User: What surface does this nanobody cover on its target, a terminase small subunit from unclassified Caudoviricetes?

Target: MSIPNLAIRRIRANVTACYLQTQERFEDVINSDQSLKVKRSRLRTLYVQMLTTLSITINVPSLEDLHDMACDLADEIDKELTRVTDELLEEGK

Starting nanobody: QVQLQESGGGLVQPGGSLRLSCAASGSDLSDYRMGWYRQPPGKQREWVATISKRGTPFYADSVKGRFAISRDNAKNTVYLQMNDLKPEDTAVYYCNAGLSRDASWGQGTQVTVSS

Modelled complex:
């Protein structure tokens, strides 16, 4: 087993854990009764986590599956973050 | 809004197989990350598998190597092939389309693994 293969396995494990945690926390935000400001803050944190995952995995063929999964989750978080941000702007009027 | 209907559940012996289907209407599944979840008796719903919009599958450790998620966007359907079933796989199985507030869940299909 080469050093690059061991490093890739570590990256896979860390990204997998981050993805699953982000997925779980995203579901929690959606279903929570927290204020829109708190939801926006939590969604921003989750979005940054997925952008970091995308940067780690991009253009690495052995991580393409994780990159693809992270793209989809990031897109869903971004859509919800946009909606919450728009709702906050309407409230401020 | 996507409307989802699960089917294919049933009673099966340990070691057996089942194929679950999730048929969608009201929207094109190609726009969604799709997932399977399950709720064992008396427990919280837990994630089982996800398939990306491009068809990349991802699995919980407890089912990896035994379950296979797939999608057929032309039929607007997602599948879960379940092999080597164990009593702990007994649950109501749900599919869903994404996790945003536009997310939709099916009504579930019962899988019972019992000797």
């Amino acid at each position: 087993m080469s050093i690059p293969n061991l490093a890739i396995r570590r990256i896979r494990a860390n990204v997998t854990a981050c993805y699953l945690q982000t997925q779980e926390r995203f579901e929690d935000v959606i279903n929570s009764d927290q204020s829109l400001k708190v939801k926006r803050s939590r969604l921003r944190t989750l979005y940054v986590q997925m952008l970091t995952t995308l940067s780690i995995t991009i253009n690495v063929p052995s991580l393409e599956d994780l990159h693809d999964m992270a793209c989809d989750l990031a897109d869903e978080i971004d859509k919800e973050l946009t909606r919450v941000t728009d709702e906050l702007l309407e409230e401020g009027k | 809004q996507v409307q989802l209907q699960e089917s294919g559940g049933g009673l099966v012996q340990p070691g057996g197989s089942l194929r679950l289907s999730c048929a969608a209407s009201g929207s094109d599944l190609s726009d969604y990350r799709m997932g399977w979840y399950r709720q064992p008796p008396g427990k919280q719903r837990e994630w089982v598998a996800t398939i990306s919009k491009r068809g990349t599958p991802f699995y919980a450790d407890s089912v990896k190597g035994r379950f296979a998620i797939s999608r057929d966007n032309a039929k607007n359907t997602v599948y879960l092939q379940m092999n080597d079933l164990k009593p702990e796989d007994t649950a109501v199985y749900y599919c869903n389309a994404g996790l945003s507030r536009d997310a939709s869940w099916g009504q579930g299909t019962q899988v019972t693994v019992s000797s």

Expert: It covers a helical face with an acidic stretch, including Asp68, Asp72, Asp75 and Glu76, beside hydrophobic residues such as Tyr19, Leu20 and Met69. Numbering is sequential along each chain, not an antibody scheme. All structures and outcomes here are model predictions, untested by experiment.

User: The first round is K53R+L99A. In the binder, CDR2's Lys53 pairs with target Asp75, while CDR3's Leu99 rests against target Gln23 and Phe26. What happens?

Expert: The pair ranks better and becomes the parent sequence. Arg53 forms salt bridges to both Asp72 and Asp75, and Ala99 keeps the Phe26 contact and a backbone hydrogen bond to target Glu76. Arginine's broad charged tip may suit the neighboring carboxylates, though neither swap is isolated.

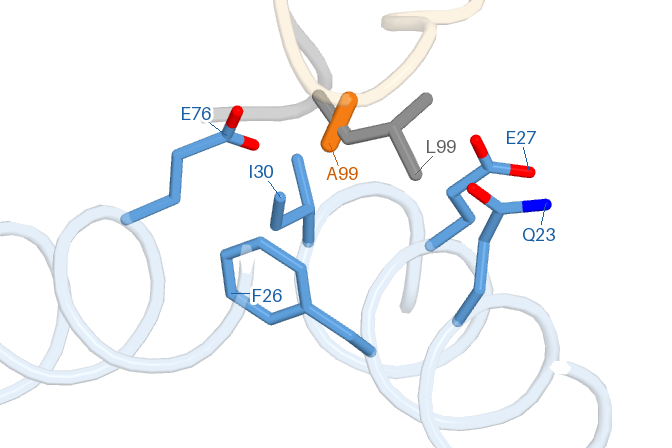
L99A near target Gln23, Phe26 and Glu76, with the old side chain gray, the new one orange and target residues blue. Each close-up shows one of several predicted models, with close polar atoms joined by dashes; the text goes by what most predictions agree on, which may be fewer bonds.

User: What about S52D+G98R? Binder Ser52 hydrogen-bonds to target Asp68, and Gly98 grazes target Glu76.

Expert: This is a large predicted loss, with no reliable binding arrangement. Asp52 may repel Asp68, or Arg98 may need more room than glycine leaves.

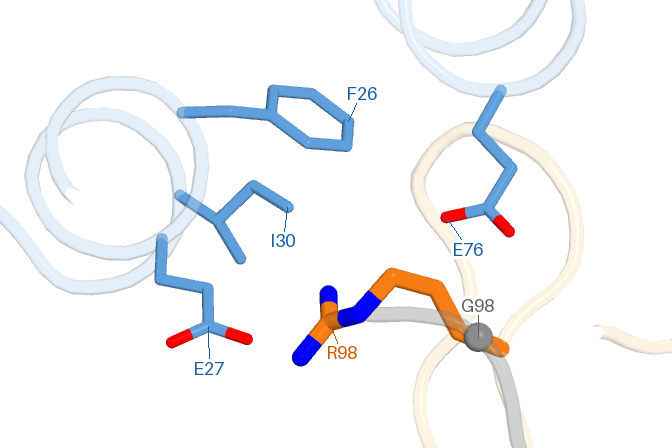
G98R laid onto the earlier pose near target Phe26, Glu27 and Glu76.

User: And F58L? This CDR2 phenylalanine lies against target Thr16, Tyr19, Leu66 and Met69.

Expert: It is predicted to bind more tightly and is carried forward. Leu58 contacts target Tyr19, Leu20 and Met69, and binder Thr50 gains a hydrogen bond to target Gln23. A smaller hydrophobic side chain probably settles into this patch more easily.

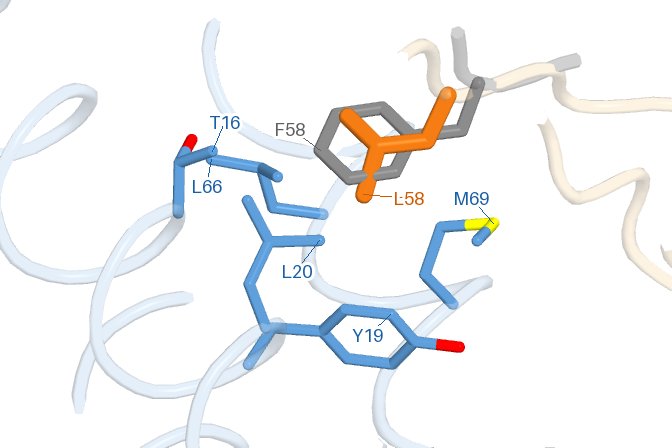
F58L among target Thr16, Tyr19, Leu20, Leu66 and Met69.

User: Next is S100A+A103R in CDR3. Ser100 hydrogen-bonds to target Glu27 and, through its backbone, Asn31; Ala103 has no lasting contact.

Expert: It ranks far worse. Arg103 bridges target Glu27 and Glu76, but Ala100 lies against target Glu80 without the serine's bonds, and binder Ala99 leaves Phe26. The new salt bridges apparently cannot offset a rearranged loop.

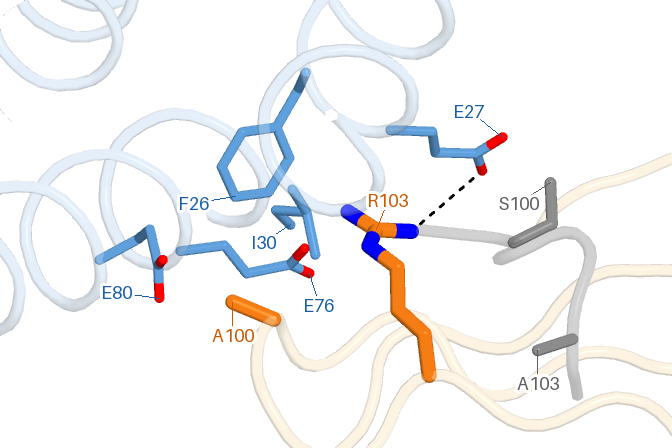
S100A+A103R near target Glu27, Glu76 and Glu80, with the old binder laid onto the new pose.

User: How does R33D+R54N fare? CDR1's Arg33 touches target Gln23 and Asp72 and pairs with Glu76; CDR2's Arg54 leans on target Asp68.

Expert: It is predicted to be severely damaging, and no dependable pose emerges. Removing positive charges while adding a carboxylate probably conflicts with this acidic face.

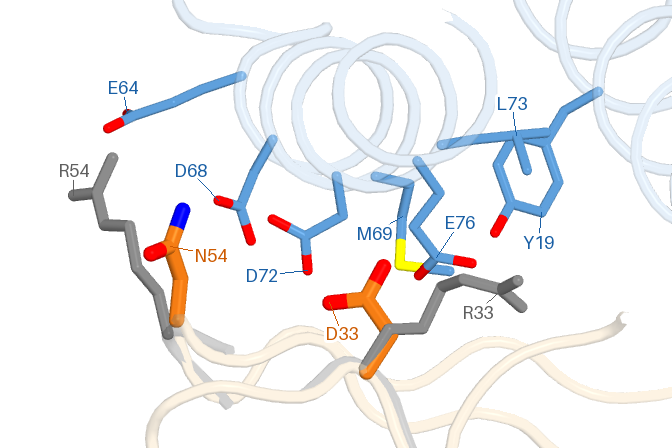
R33D+R54N laid onto the earlier pose near target Asp68, Asp72 and Glu76.

User: What of R53T+R101Q? Binder Arg53 bridges target Asp72 and Asp75. CDR3's Arg101 touches target Ile30 and pairs with Glu80, close to the like-charged Arg83.

Expert: The swaps are predicted to destabilize the complex greatly. Thr53 still hydrogen-bonds to Asp72, while Gln101 only brushes Ile30. Losing the salt bridges at both positions is the likely cost.

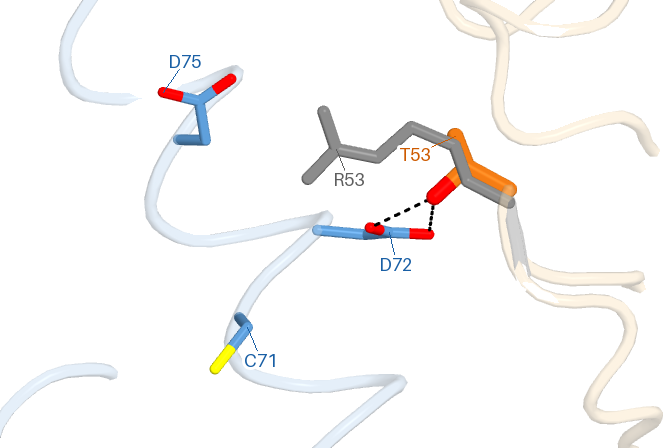
R53T beside target Cys71, Asp72 and Asp75.

User: Consider S52Y+R101K, replacing the binder's partners for target Asp68 and Glu80.

Expert: A large predicted loss follows, and the binder cannot be placed with confidence. Lysine preserves the charge, so crowding by Tyr52 seems the likelier cause, although the swaps are not separated.

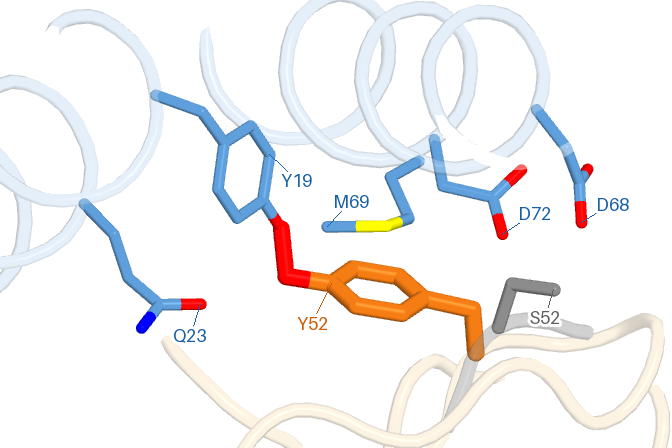
S52Y near target Tyr19, Asp68, Met69 and Asp72.

User: And S52R+L58D? Binder Ser52 bonds to target Asp68, and Leu58 covers target Tyr19, Leu20 and Met69.

Expert: This ranks far below the parent sequence, with no trustworthy pose. Arginine may be too bulky despite its complementary charge, and aspartate would put a charge against a hydrophobic patch.

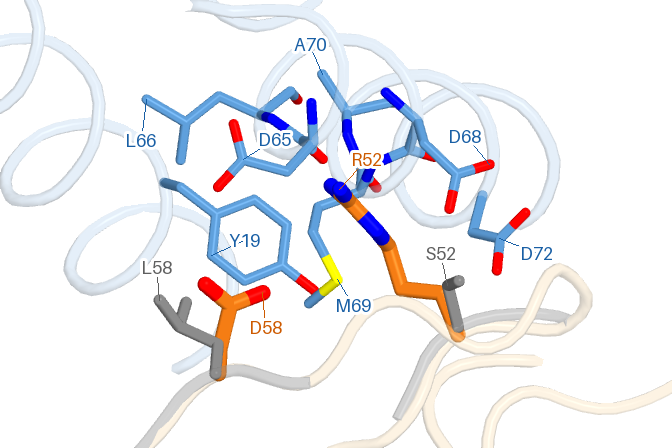
S52R+L58D laid onto the earlier pose near target Tyr19, Asp68 and Met69.

User: What does L58I do at that same hydrophobic patch?

Expert: It is predicted to be tolerated, ranking about level, so the parent sequence keeps leucine. Ile58 touches the same target residues, suggesting that size and hydrophobicity matter more here than branching.

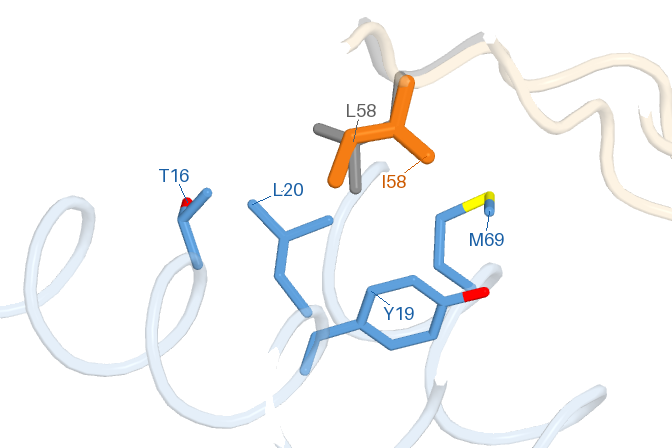
L58I against target Tyr19, Leu20 and Met69.

User: The next round is S52A+R54L, where both original binder residues contact target Asp68.

Expert: It is predicted to bind much more weakly. Ala52 touches target Met69, and Leu54 still meets Asp68, but the serine's hydrogen bond and the arginine's charge are gone. Nonpolar groups probably make poor neighbors for this carboxylate.

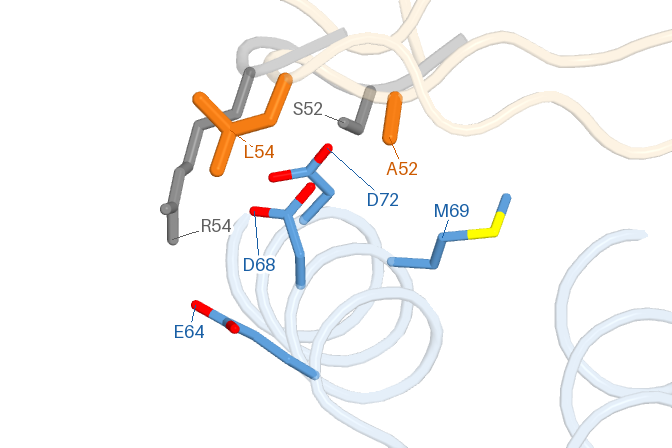
S52A+R54L near target Asp68, Met69 and Asp72.

User: How about R33Q+T56A? Binder Arg33 bonds to target Gln23 and Glu76; CDR2's Thr56 touches target Asp65 and Met69 and hydrogen-bonds to Asp68.

Expert: The predicted loss is large. Gln33 bonds to target Tyr19 instead, with no salt bridge, and neither Ala56 nor binder Ser52 hydrogen-bonds to Asp68. Either disruption could be responsible.

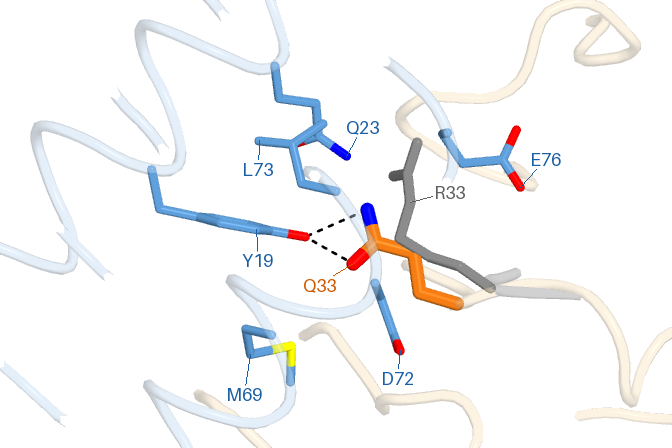
R33Q near target Tyr19, Gln23, Asp72 and Glu76.

User: And R54G+S100D? Binder Arg54 rests on target Asp68, while Ser100 bonds to target Glu27 and Asn31.

Expert: These are predicted to be very damaging. Gly54 hardly reaches Asp68, and Asp100 holds no stable contact. Repulsion from Glu27 may displace it, while glycine may loosen CDR2.

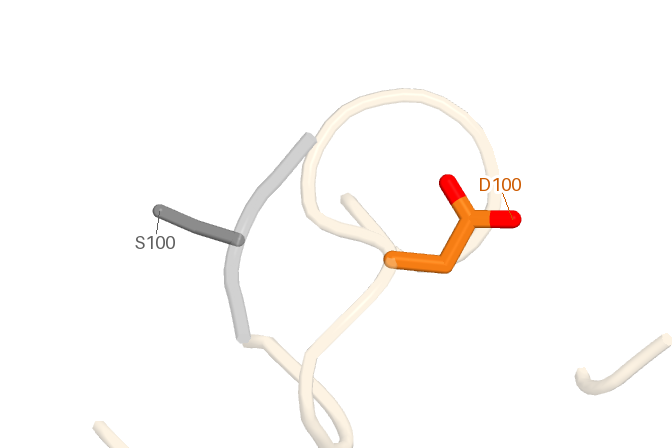
S100D with the old binder laid onto the new pose and no target residue near enough to draw.

User: What about R53V alone, at the position bridging target Asp72 and Asp75?

Expert: It ranks worse. Val53 retains the backbone hydrogen bond and side-chain contact with Asp72 but forms no salt bridge. This single swap suggests that the long, positive side chain itself contributes.

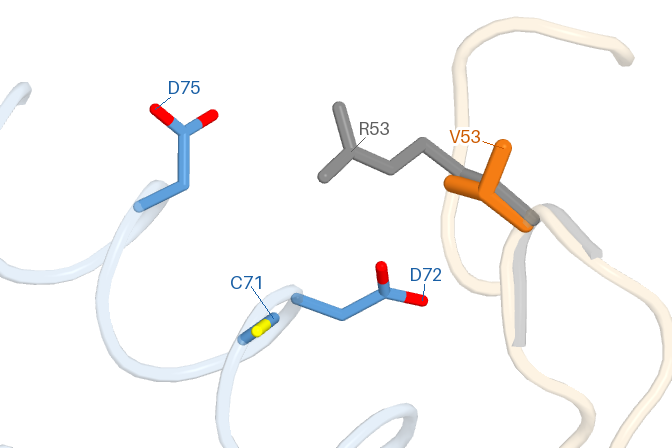
R53V beside target Cys71, Asp72 and Asp75.

User: Then R101V+D102Y? Binder Arg101 meets target Ile30 and Glu80, and its neighbor Asp102 makes a backbone hydrogen bond to target Asn31.

Expert: The pair is predicted to destabilize the complex. Val101 loses steady contact, Tyr102 lies against target Glu27, and binder Ser100 loses its Asn31 bond. CDR3 seems to give up polar anchors for little in return.

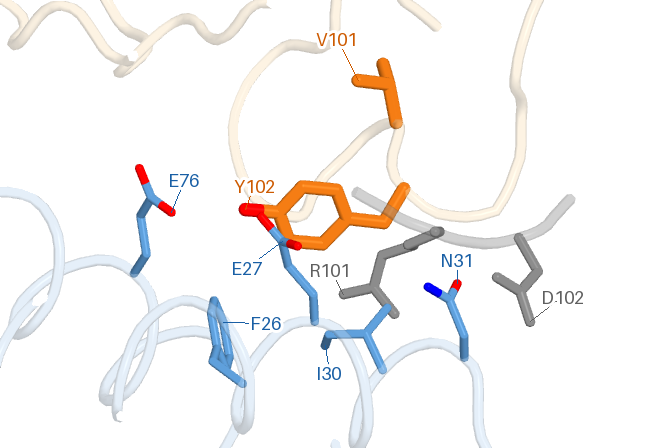
R101V+D102Y near target Glu27, Ile30 and Asn31, with the old binder laid onto the new pose.

User: What does A99N do? Binder Ala99 touches target Phe26, and its backbone bonds to target Glu76.

Expert: It is predicted to bind more weakly. The pose shifts, Asn99 only skims its neighbors, and binder Arg33 loses its hydrogen bond to target Gln23. Since leucine also sits here in the starting design, polarity is a likelier problem than size alone.

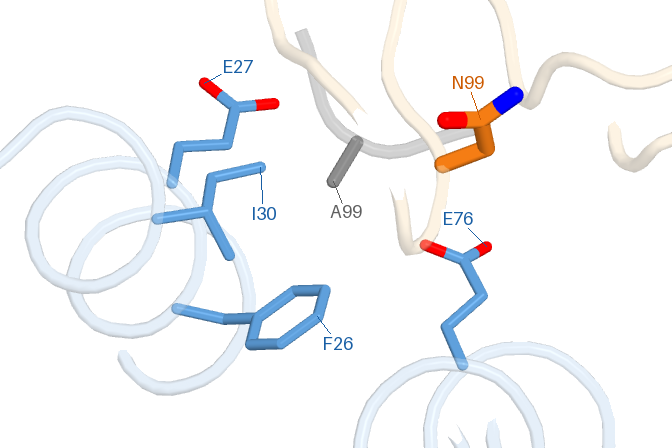
A99N near target Phe26, Ile30 and Glu76.

User: And R33K+S100L? Binder Arg33 engages target Gln23, Asp72 and Glu76; Ser100 bonds to target Glu27 and Asn31.

Expert: That is a predicted loss. Lys33 keeps the arginine's partners, but Leu100 touches Glu27 without hydrogen-bonding, and binder Tyr37 and Thr50 lose their bonds to Glu27 and Gln23, respectively. The thinner polar network may explain it, with either swap contributing.

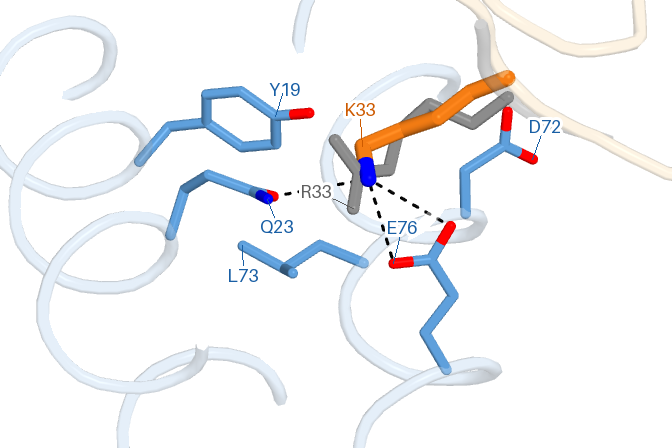
R33K near target Gln23, Asp72 and Glu76.

User: How does T56S+P57T fare in CDR2? Thr56 touches target Asp65 and Met69 and bonds to Asp68; Pro57 makes no persistent contact.

Expert: It is predicted to be advantageous and becomes the parent sequence. Ser56 preserves the Asp68 bond, Thr57 grazes Met69, and binder Ser52 and Leu58 gain contacts with target Met69 and Thr16, respectively. Dropping a methyl group or the rigid proline may let the loop settle closer.

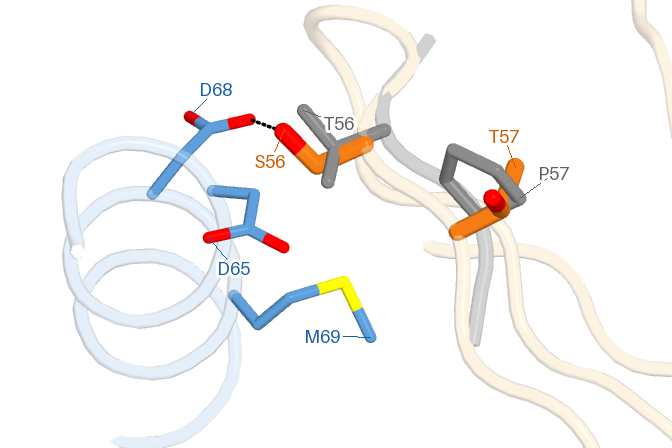
T56S+P57T beside target Asp65, Asp68 and Met69.

User: Which design is best overall?

Expert: The one carrying K53R+T56S+P57T+F58L+L99A ranks far better than the start and has a confidently predicted interface.

Final nanobody: QVQLQESGGGLVQPGGSLRLSCAASGSDLSDYRMGWYRQPPGKQREWVATISRRGSTLYADSVKGRFAISRDNAKNTVYLQMNDLKPEDTAVYYCNAGASRDASWGQGTQVTVSS

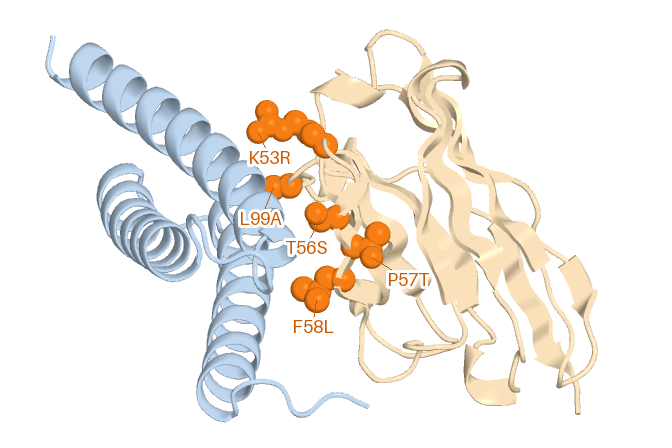
The final complex, with the target pale blue, the binder pale orange and side chains changed from the start as orange spheres.

User: So what does this target want from a binder?

Expert: The predictions favor positive side chains facing its acidic residues: binder Arg53 at Asp72 and Asp75, Arg33 at Glu76, Arg101 at Glu80 and perhaps Arg54 beside Asp68. They favor small hydroxyl-bearing residues at binder positions 52 and 56 for target Asp68, and serine at 100 near target Glu27 and Asn31. Leucine or isoleucine suits position 58 against target Tyr19, Leu20 and Met69, and nonpolar alanine suits 99 against target Phe26.

They disfavor new carboxylates facing acidic or hydrophobic patches, bulk at 52, asparagine at 99 and stripping away hydrogen-bonding groups. Single swaps support the preferences at 53, 58 and 99; the rest come from paired swaps and are less certain.